# A nanobody against the helical face of a leucine rich repeat variant

The nanobody covers a largely helical surface on a leucine rich repeat variant from a Deltaproteobacteria bacterium, where nonpolar side chains lie among polar and charged ones. The structures described here are computed, and every verdict on binding comes from calculation, with no experiment behind it.

Target sequence: MQSKDNDVPKNLFQQIRDMTVAQKIEFSRRAGKEARSILLRDPSKVVQMAVIQSPKITESEILMVARNRQVEDDVLRYIVSRRDWIKNYSIKVALVNNPKTPMAVALRLIPSLAPKDLSNLVRSKAVPRALAAAAERRLKEMRR

Starting nanobody: EVQLVESGGGLVQAGGSLRLSCVASGITIGINTVAWYRQPPGNERDWVATIVYRATAYADSVKGRFTVSRDNAKNTLYLQMNSLEPEDTATYYCWDLNNRIWGQGTLVTVSS

Structure prediction before any mutation:
């Protein structure tokens, strides 16, 4: 029923914590969704980047990453570089509203946004003023 | 055909520098997870450095002395090795995780 404390199996957090960077990178390719979630918060940028490139990663996971304000900006740049991800409208909206998204990336997404989402950007306190200004200019262009 | 071909190895005195190259053909390594490993004589292959997109990581034993980089126009991975020590003597391999391929290796010998 219950064993001694030294017989308790390591939980997933403990297993990953004990891995080297190289081991985490290799593991990221076969890791399940829970393990990928832990690895995406790893302090090593290369581990985060390896997870986002995992063949098993899902669109819902990419959307969650795009909304996450604690991810490295290179992770967000990578998501934008993937046509498979960036054609998803929800991912575009998540990226432009994420303050960690590089300005150049966010600006490139503005022309493809619907008026409602542009209006939300104009009113947003979470995004840089230059991005809000670009969204306002785009809205004015579309009203004509 | 997919190939990784390392070059730039050789004999160098302790304190010296070498730059290793790994040229990829049949694949584009631009954003892939690519790495350098080394196998000292009579030992297992040890991780040295990894580059994924723009992010890098290094084994503790080489931090501050080695720099991994990539030239996408030449489809080439580099390892700049400075302040070489006899313990750095090994066959150095490049590895592409995405395609699961190794290069054939290049021997680096650091004399005292």
């Amino acid at each position: 029923m219950q064993s001694k404390d030294n017989d308790v199996p390591k939980n997933l957090f403990q297993q990953i914590r004990d891995m080297t960077v190289a081991q985490k990178i290799e593991f990221s390719r076969r890791a399940g969704k829970e393990a990928r979630s832990i690895l995406l918060r790893d302090p090593s940028k290369v581990v985060q980047m390896a997870v986002i490139q995992s063949p098993k990663i899902t669109e819902s996971e990419i959307l969650m990453v795009a909304r996450n304000r604690q991810v490295e900006d290179d992770v967000l740049r990578y998501i934008v570089s993937r046509r498979d991800w960036i054609k998803n409208y929800s991912i575009k909206v998540a990226l432009v509203n994420n303050p960690k998204t590089p300005m150049a990336v966010a600006l490139r997404l503005i022309p493809s946004l619907a008026p409602k989402d542009l209006s939300n950007l104009v009113r947003s306190k979470a995004v840089p003023r230059a991005l809000a200004a670009a969204a306002e200019r785009r809205l004015k262009e579309m009203r004509r | 055909e997919v190939q990784l071909v390392e070059s730039g190895g050789g004999l160098v005195q302790a304190g010296g520098s070498l730059r290793l190259s790994c040229v990829a053909s049949g694949i584009t390594i631009g954003i892939n997870t690519v790495a350098w490993y080394r196998q000292p004589p009579g030992n297992e292959r040890d991780w040295v450095a990894t580059i994924v997109y723009r992010a890098t990581a290094y084994a503790d034993s080489v931090k501050g002395r080695f720099t991994v980089s990539r030239d996408n126009a030449k489809n080439t991975l580099y390892l700049q090795m400075n302040s070489l020590e006899p313990e750095d003597t090994a066959t150095y391999y490049c590895w592409d995780l995405n395609n699961r391929i190794w290069g054939q290796g290049t021997l680096v010998t650091v004399s005292s």

Residues are numbered sequentially along each chain, without an antibody numbering scheme. Each candidate makes one mutation in the best binder so far, called the template, and replaces it only by ranking better.

## The CDR loops across the helical face

What does N32E do in CDR1, where the binder's Asn32 only grazes the target's Gln53? The candidate ranks worse than the starting design. Glu32 remains marginal to the interface. Elsewhere, the binder gains contacts with target Gln53 and Arg29, but its Asn98 loses a hydrogen bond to Gln53. These mixed changes offer no clear explanation.

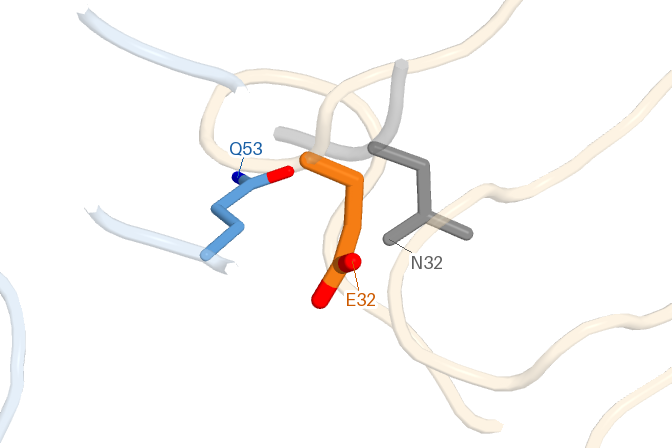
N32E beside target Gln53, with the old side chain in gray, the new one in orange and the target in blue. Throughout, dashed lines are the polar contacts of just the one model drawn; a bond that most other predictions lack is treated as absent in the text.

In CDR2, the binder's Val52 rests against target Val46 and Met49, so how does V52G fare? It is predicted to bind worse. Glycine scarcely reaches Val46 and gives up Met49, and binder Asn98 again loses its hydrogen bond. Removing the side chain probably leaves a gap over nonpolar surface that gains elsewhere cannot offset.

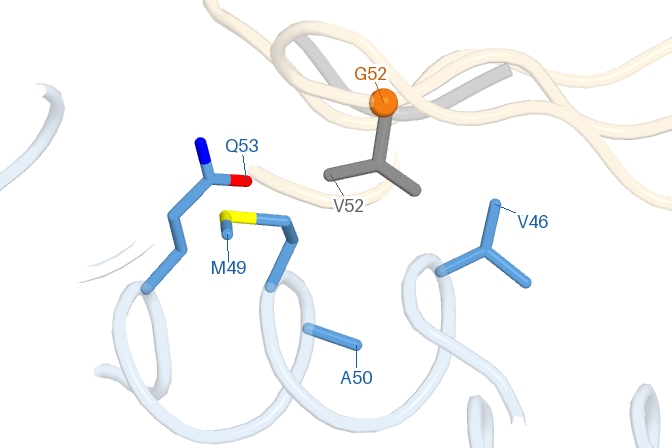
V52G with target Val46, Met49, Ala50 and Gln53.

What follows when L97V shortens the CDR3 leucine lying against target Ile25 and Arg29? This candidate ranks better and becomes the template. Val97 keeps both contacts and adds a backbone hydrogen bond to Arg29, while binder Thr33 gains one to target Gln53. The shorter side chain may let the loop settle closer, although these bonds also appeared in candidates that ranked worse.

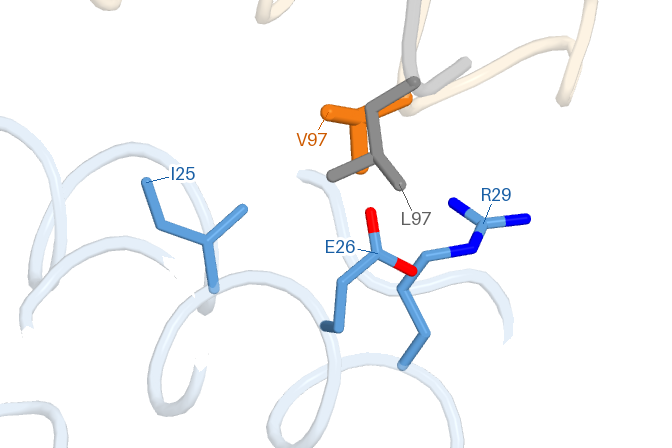
L97V with target Ile25, Glu26 and Arg29.

The binder's Thr33, in CDR1, now hydrogen bonds to target Gln53 through both backbone and side chain. What is the effect of T33G? Predicted binding is far worse. Gly33 holds no stable contact, binder Asn98 loses its bond to Gln53, and binder Arg100 stops leaning on target Arg29. Glycine probably both empties a useful space and loosens the loop.

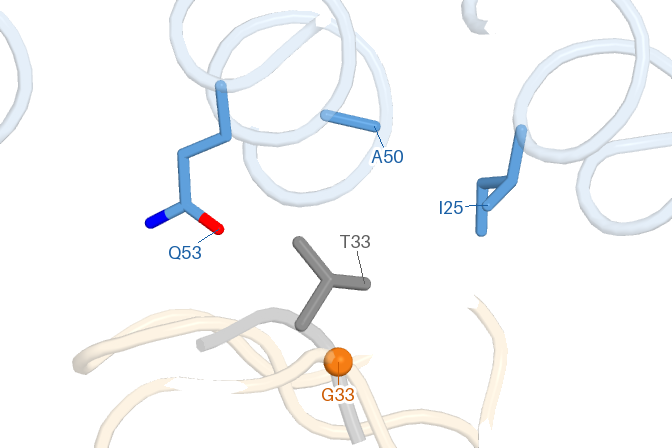
T33G with target Ile25, Ala50 and Gln53.

## CDR2 and its neighbouring loops

How does Y53M compare, given that the CDR2 tyrosine lies against target Met49, Asp74 and Arg77? The candidate is predicted to bind better, so Met53 joins Val97 in the template. Methionine meets the same target residues, while binder Val97 loses its packing against target Arg29. A flexible chain may fit here more easily than a rigid ring, but the contacts alone do not explain the gain.

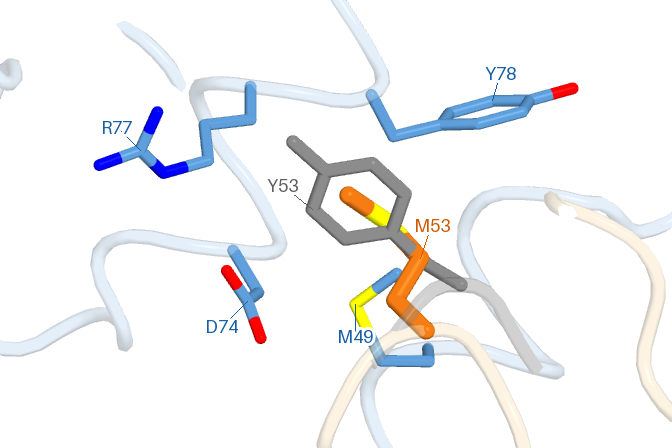
Y53M with target Met49, Asp74, Arg77 and Tyr78.

Also in CDR2, Thr50 sits against the target's Ile25 and Val46. What comes of T50L? It ranks far worse. Leucine keeps both partners, but binder Thr33 loses target Ile25, and binder Met53 loses target Asp74 and Arg77. Although leucine matches the nonpolar chemistry, its bulk probably props the surfaces apart.

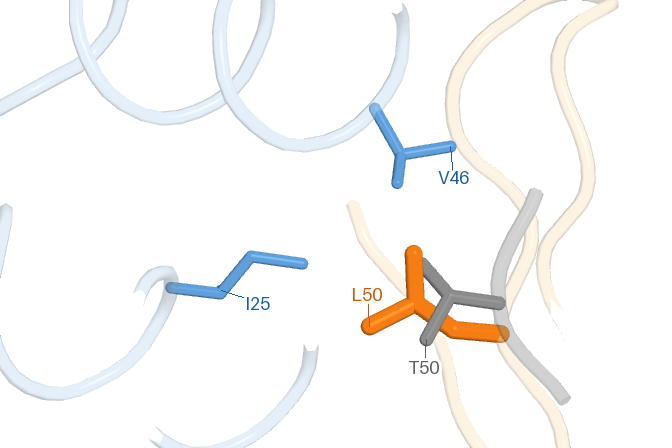
T50L with target Ile25 and Val46.

Does N32D matter, when the binder's Asn32 still only brushes target Gln53? The candidate ranks about level with the template, which keeps asparagine. Asp32 is equally peripheral, and binder Met53 trades target Asp74 for Tyr78. Neither acidic residue tried here finds a partner, which suggests that a negative charge at this position has little to offer.

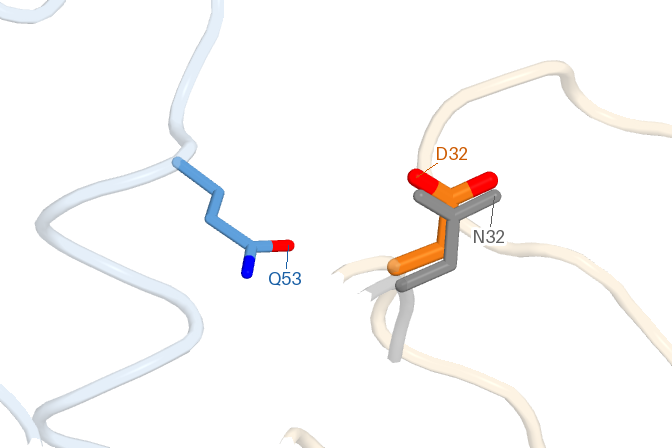
N32D beside target Gln53.

What if T50M puts an unbranched chain in place of the threonine touching target Ile25 and Val46? This candidate is predicted to bind far worse. Met50 keeps Ile25 and reaches target Ala22, but leaves Val46. The binder's Thr33 and Val97 both lose Ile25. With leucine and methionine each disrupting other contacts, limited room at position 50 is the likely cause.

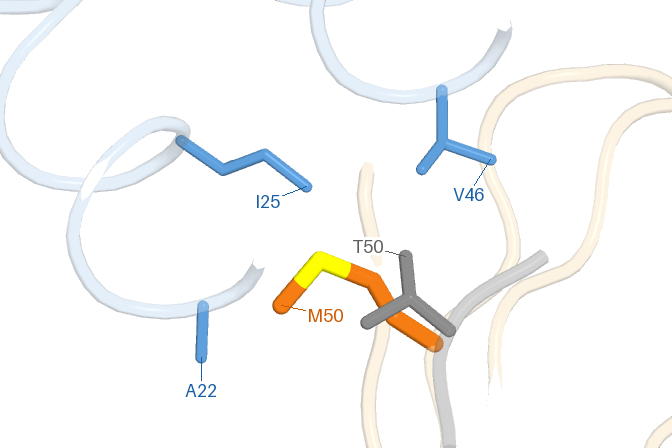
T50M with target Ala22, Ile25 and Val46.

How does the interface respond to V52L, which enlarges the binder's valine over target Val46 and Met49? The result ranks far worse. Leu52 keeps Met49 but shifts from Val46 toward target Ala50 and Gln53. Binder Met53 loses target Asp74 and Arg77, and binder Trp95 loses a hydrogen bond to target Glu26. The longer side chain appears to disturb how the whole nanobody sits.

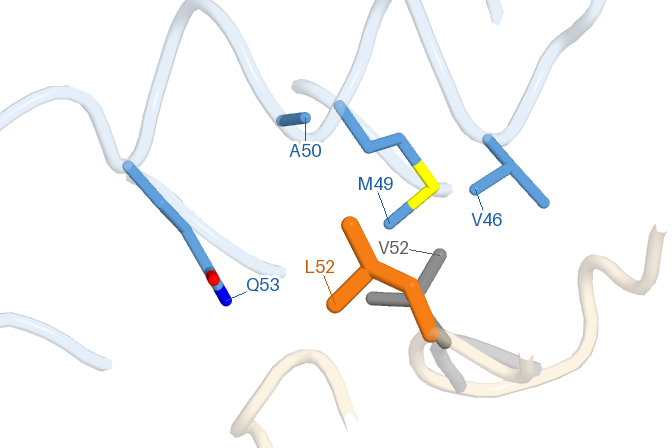
V52L with target Val46, Met49, Ala50 and Gln53.

In CDR3, Asn98 hydrogen bonds to the target's Gln53, so what happens with N98S? It is predicted to bind worse. Ser98 makes only glancing contact with target Arg29 and Gln53, and binder Thr33 loses target Ile25, though binder Val97 regains its packing with Arg29. Serine can form hydrogen bonds, but is probably too short to make this one.

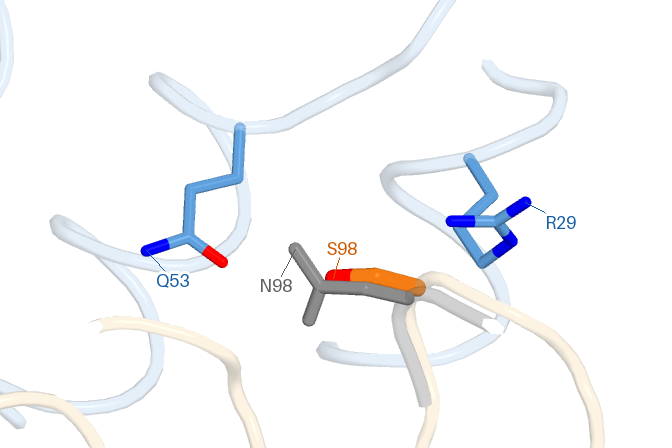
N98S with target Arg29 and Gln53.

Where does V52I rank, adding one carbon to the valine that meets target Val46 and Met49? It ranks worse than the template. Ile52 retains both partners and also touches target Gln53, while binder Met53 swaps target Asp74 for Tyr78. Keeping valine's branching may explain why the penalty is milder than leucine's, but the added volume still seems to crowd the site.

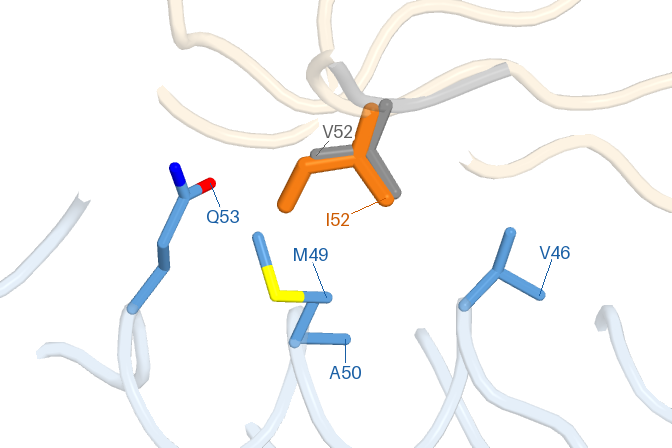
V52I with target Val46, Met49, Ala50 and Gln53.

## The rim of the interface

The binder's Ile31, in CDR1, makes a backbone hydrogen bond to target Gln53. What does I31H change? Predicted binding stays about the same, and the template keeps isoleucine. His31 preserves the bond and adds contact with target Tyr78. Because the bond comes from the backbone, it plausibly depends little on which side chain is attached.

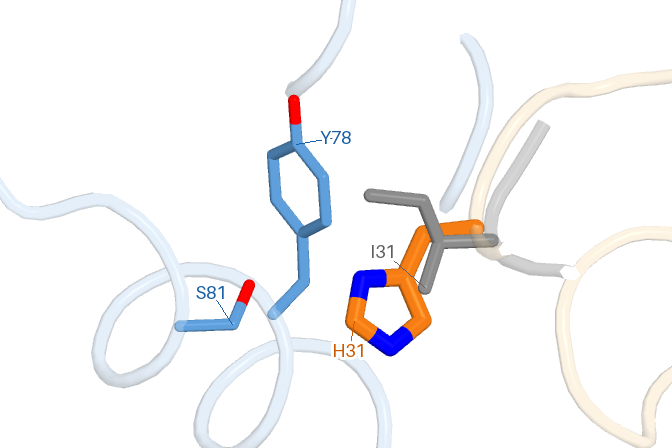
I31H with target Tyr78 and Ser81.

Arg54 in CDR2 forms salt bridges with target Asp73 and Asp74, close to the like charge of target Arg77. How does R54K fare? It ranks about the same and is not carried forward. Lys54 has only faint contact with Asp74, so both the salt bridges and the close approach to Arg77 disappear. Lost attraction and relieved repulsion may roughly cancel.

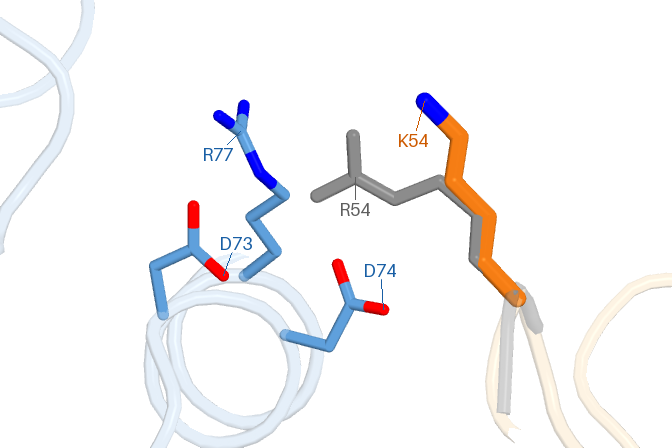
R54K with target Asp73, Asp74 and Arg77.

What does A57I do where the small CDR2 alanine meets target Val21 and Val46? The candidate is predicted to bind far worse. Ile57 touches the same valines, and some contacts appear elsewhere, but the binder's Trp47, Thr33 and Met53 lose target Val21, Ile25 and Arg77, respectively. The larger side chain probably acts as a wedge that displaces other parts of the binder.

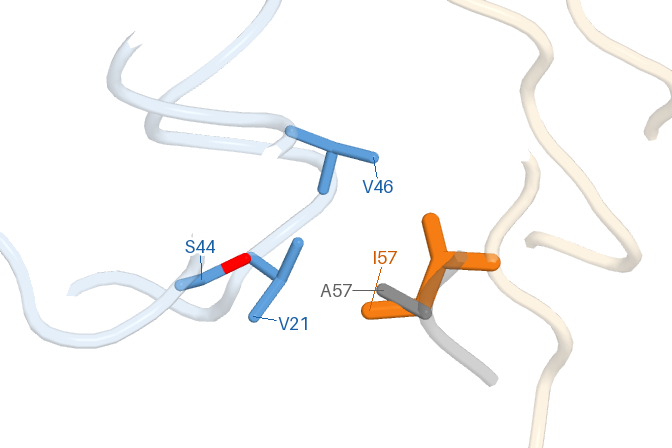
A57I with target Val21, Ser44 and Val46.

The binder's Arg100, in CDR3, forms a salt bridge with target Glu26 while lying against the positively charged target Arg29. What follows from reversing its charge with R100D? The candidate ranks worse. Asp100 hardly reaches Arg29, the salt bridge is gone, and binder Trp95 loses its hydrogen bond to Glu26. Aspartate seems too short to pair with Arg29, and it may repel Glu26.

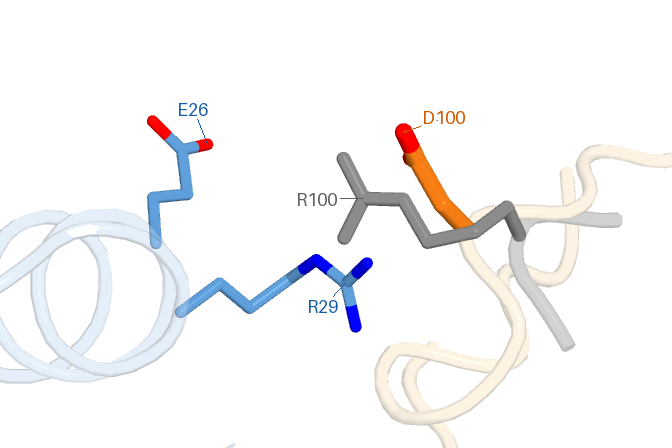
R100D with target Glu26 and Arg29.

## The centre, around the target's Gln53

In the current template, Thr33 touches target Ile25 and hydrogen bonds to target Gln53. How does T33W turn out? It ranks far worse. The calculation finds no reliable placement for this nanobody, so no new contacts can be described. Tryptophan's double ring is probably too large for the space.

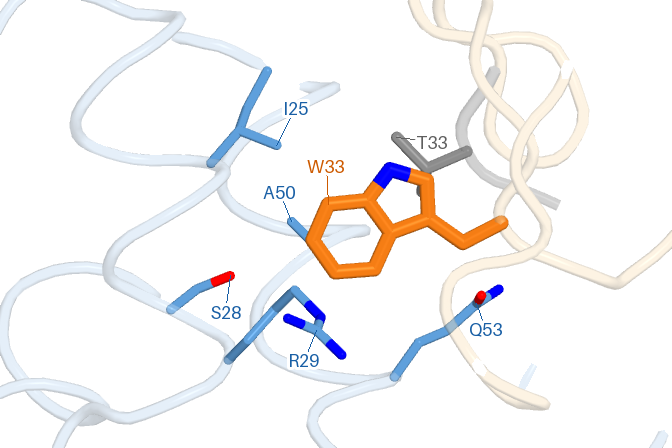
T33W with target Ile25, Ser28, Arg29, Ala50 and Gln53.

And what of T33I, which replaces the same threonine, beside target Ile25 and bonded to Gln53, with a nonpolar residue? This candidate is predicted to bind better and becomes the template. Ile33 nestles against target Ala50 and Gln53, and binder Val97 recovers its packing with target Arg29. Isoleucine branches as threonine does, and its nonpolar fit apparently outweighs the lost hydrogen bond. Together with glycine and tryptophan, it points to a site suited to a medium-sized side chain.

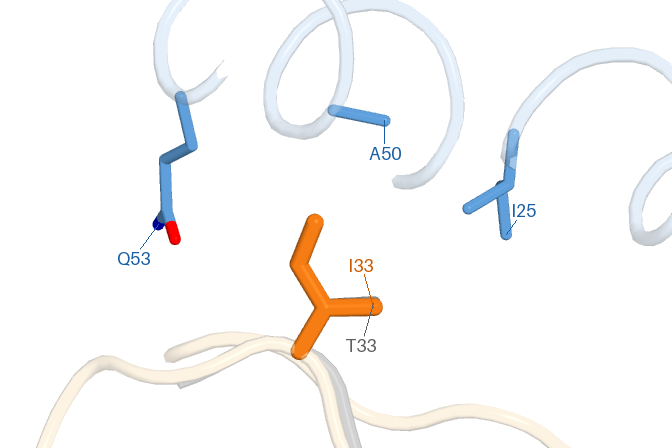
T33I with target Ile25, Ala50 and Gln53.

What happens when V52S puts a small polar residue in place of the valine against target Val46 and Met49? The ranking is essentially unchanged, so valine stays. Ser52 keeps Met49 and hydrogen bonds to target Gln53. However, binder Ile31 loses its own bond to Gln53, and binder Thr50 and Val97 lose packing with target Val46 and Arg29, respectively. The new bond may offset these losses, a compensation that glycine could not offer in the earlier template.

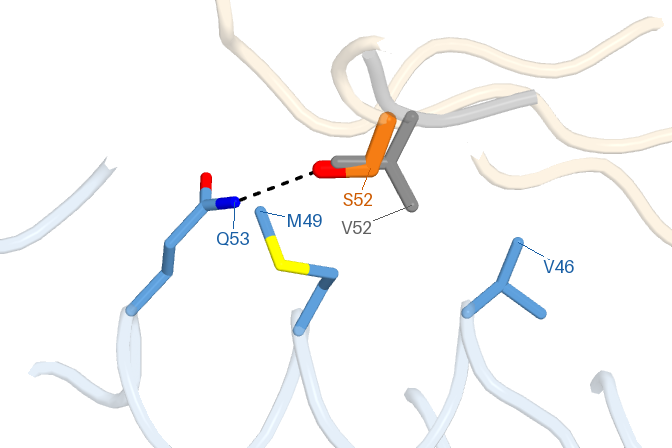
V52S with target Val46, Met49 and Gln53.

## The whole interface

The best design carries T33I + Y53M + L97V, one mutation in each CDR. It ranks far better than the starting nanobody, and its interface is predicted with confidence.

Final nanobody: EVQLVESGGGLVQAGGSLRLSCVASGITIGINIVAWYRQPPGNERDWVATIVMRATAYADSVKGRFTVSRDNAKNTLYLQMNSLEPEDTATYYCWDVNNRIWGQGTLVTVSS

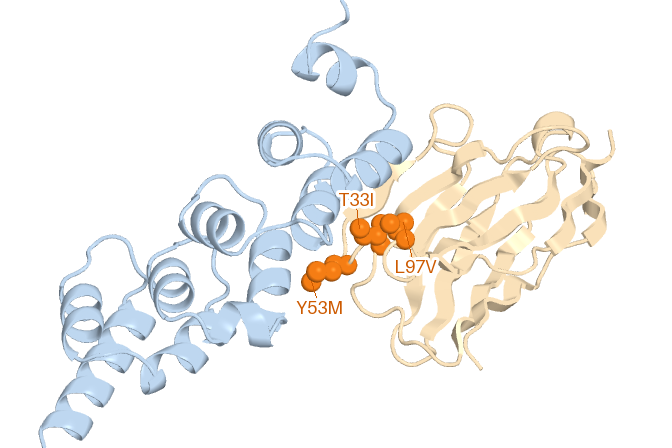
The final complex, with the target in pale blue, the binder in pale orange and the side chains changed by T33I + Y53M + L97V as orange spheres.

The predictions favor medium-sized nonpolar side chains at three binder positions: Ile33 against target Ala50 and Gln53, Met53 across target Met49, Asp74 and Arg77, and Val97 against target Ile25 and Arg29. Over the target's nonpolar patch of Val21, Ile25, Val46 and Met49, they favor compact residues: the binder's Thr50, Val52 and Ala57, with serine a comparable option at 52. The binder's framework Trp47 and CDR2 Ala55 also cover this patch, but neither was varied.

Among polar contacts, the predictions favor keeping binder Asn98, which reaches target Gln53, and binder Arg100, which pairs with target Glu26. Binder positions 31 and 54 tolerate the replacements tried, while an acidic residue at 32 brings no gain. The changes to avoid are glycine at 33 or 52, a shorter side chain at 98, charge reversal at 100 and, above all, tryptophan at 33 or extra bulk at 50, 52 and 57.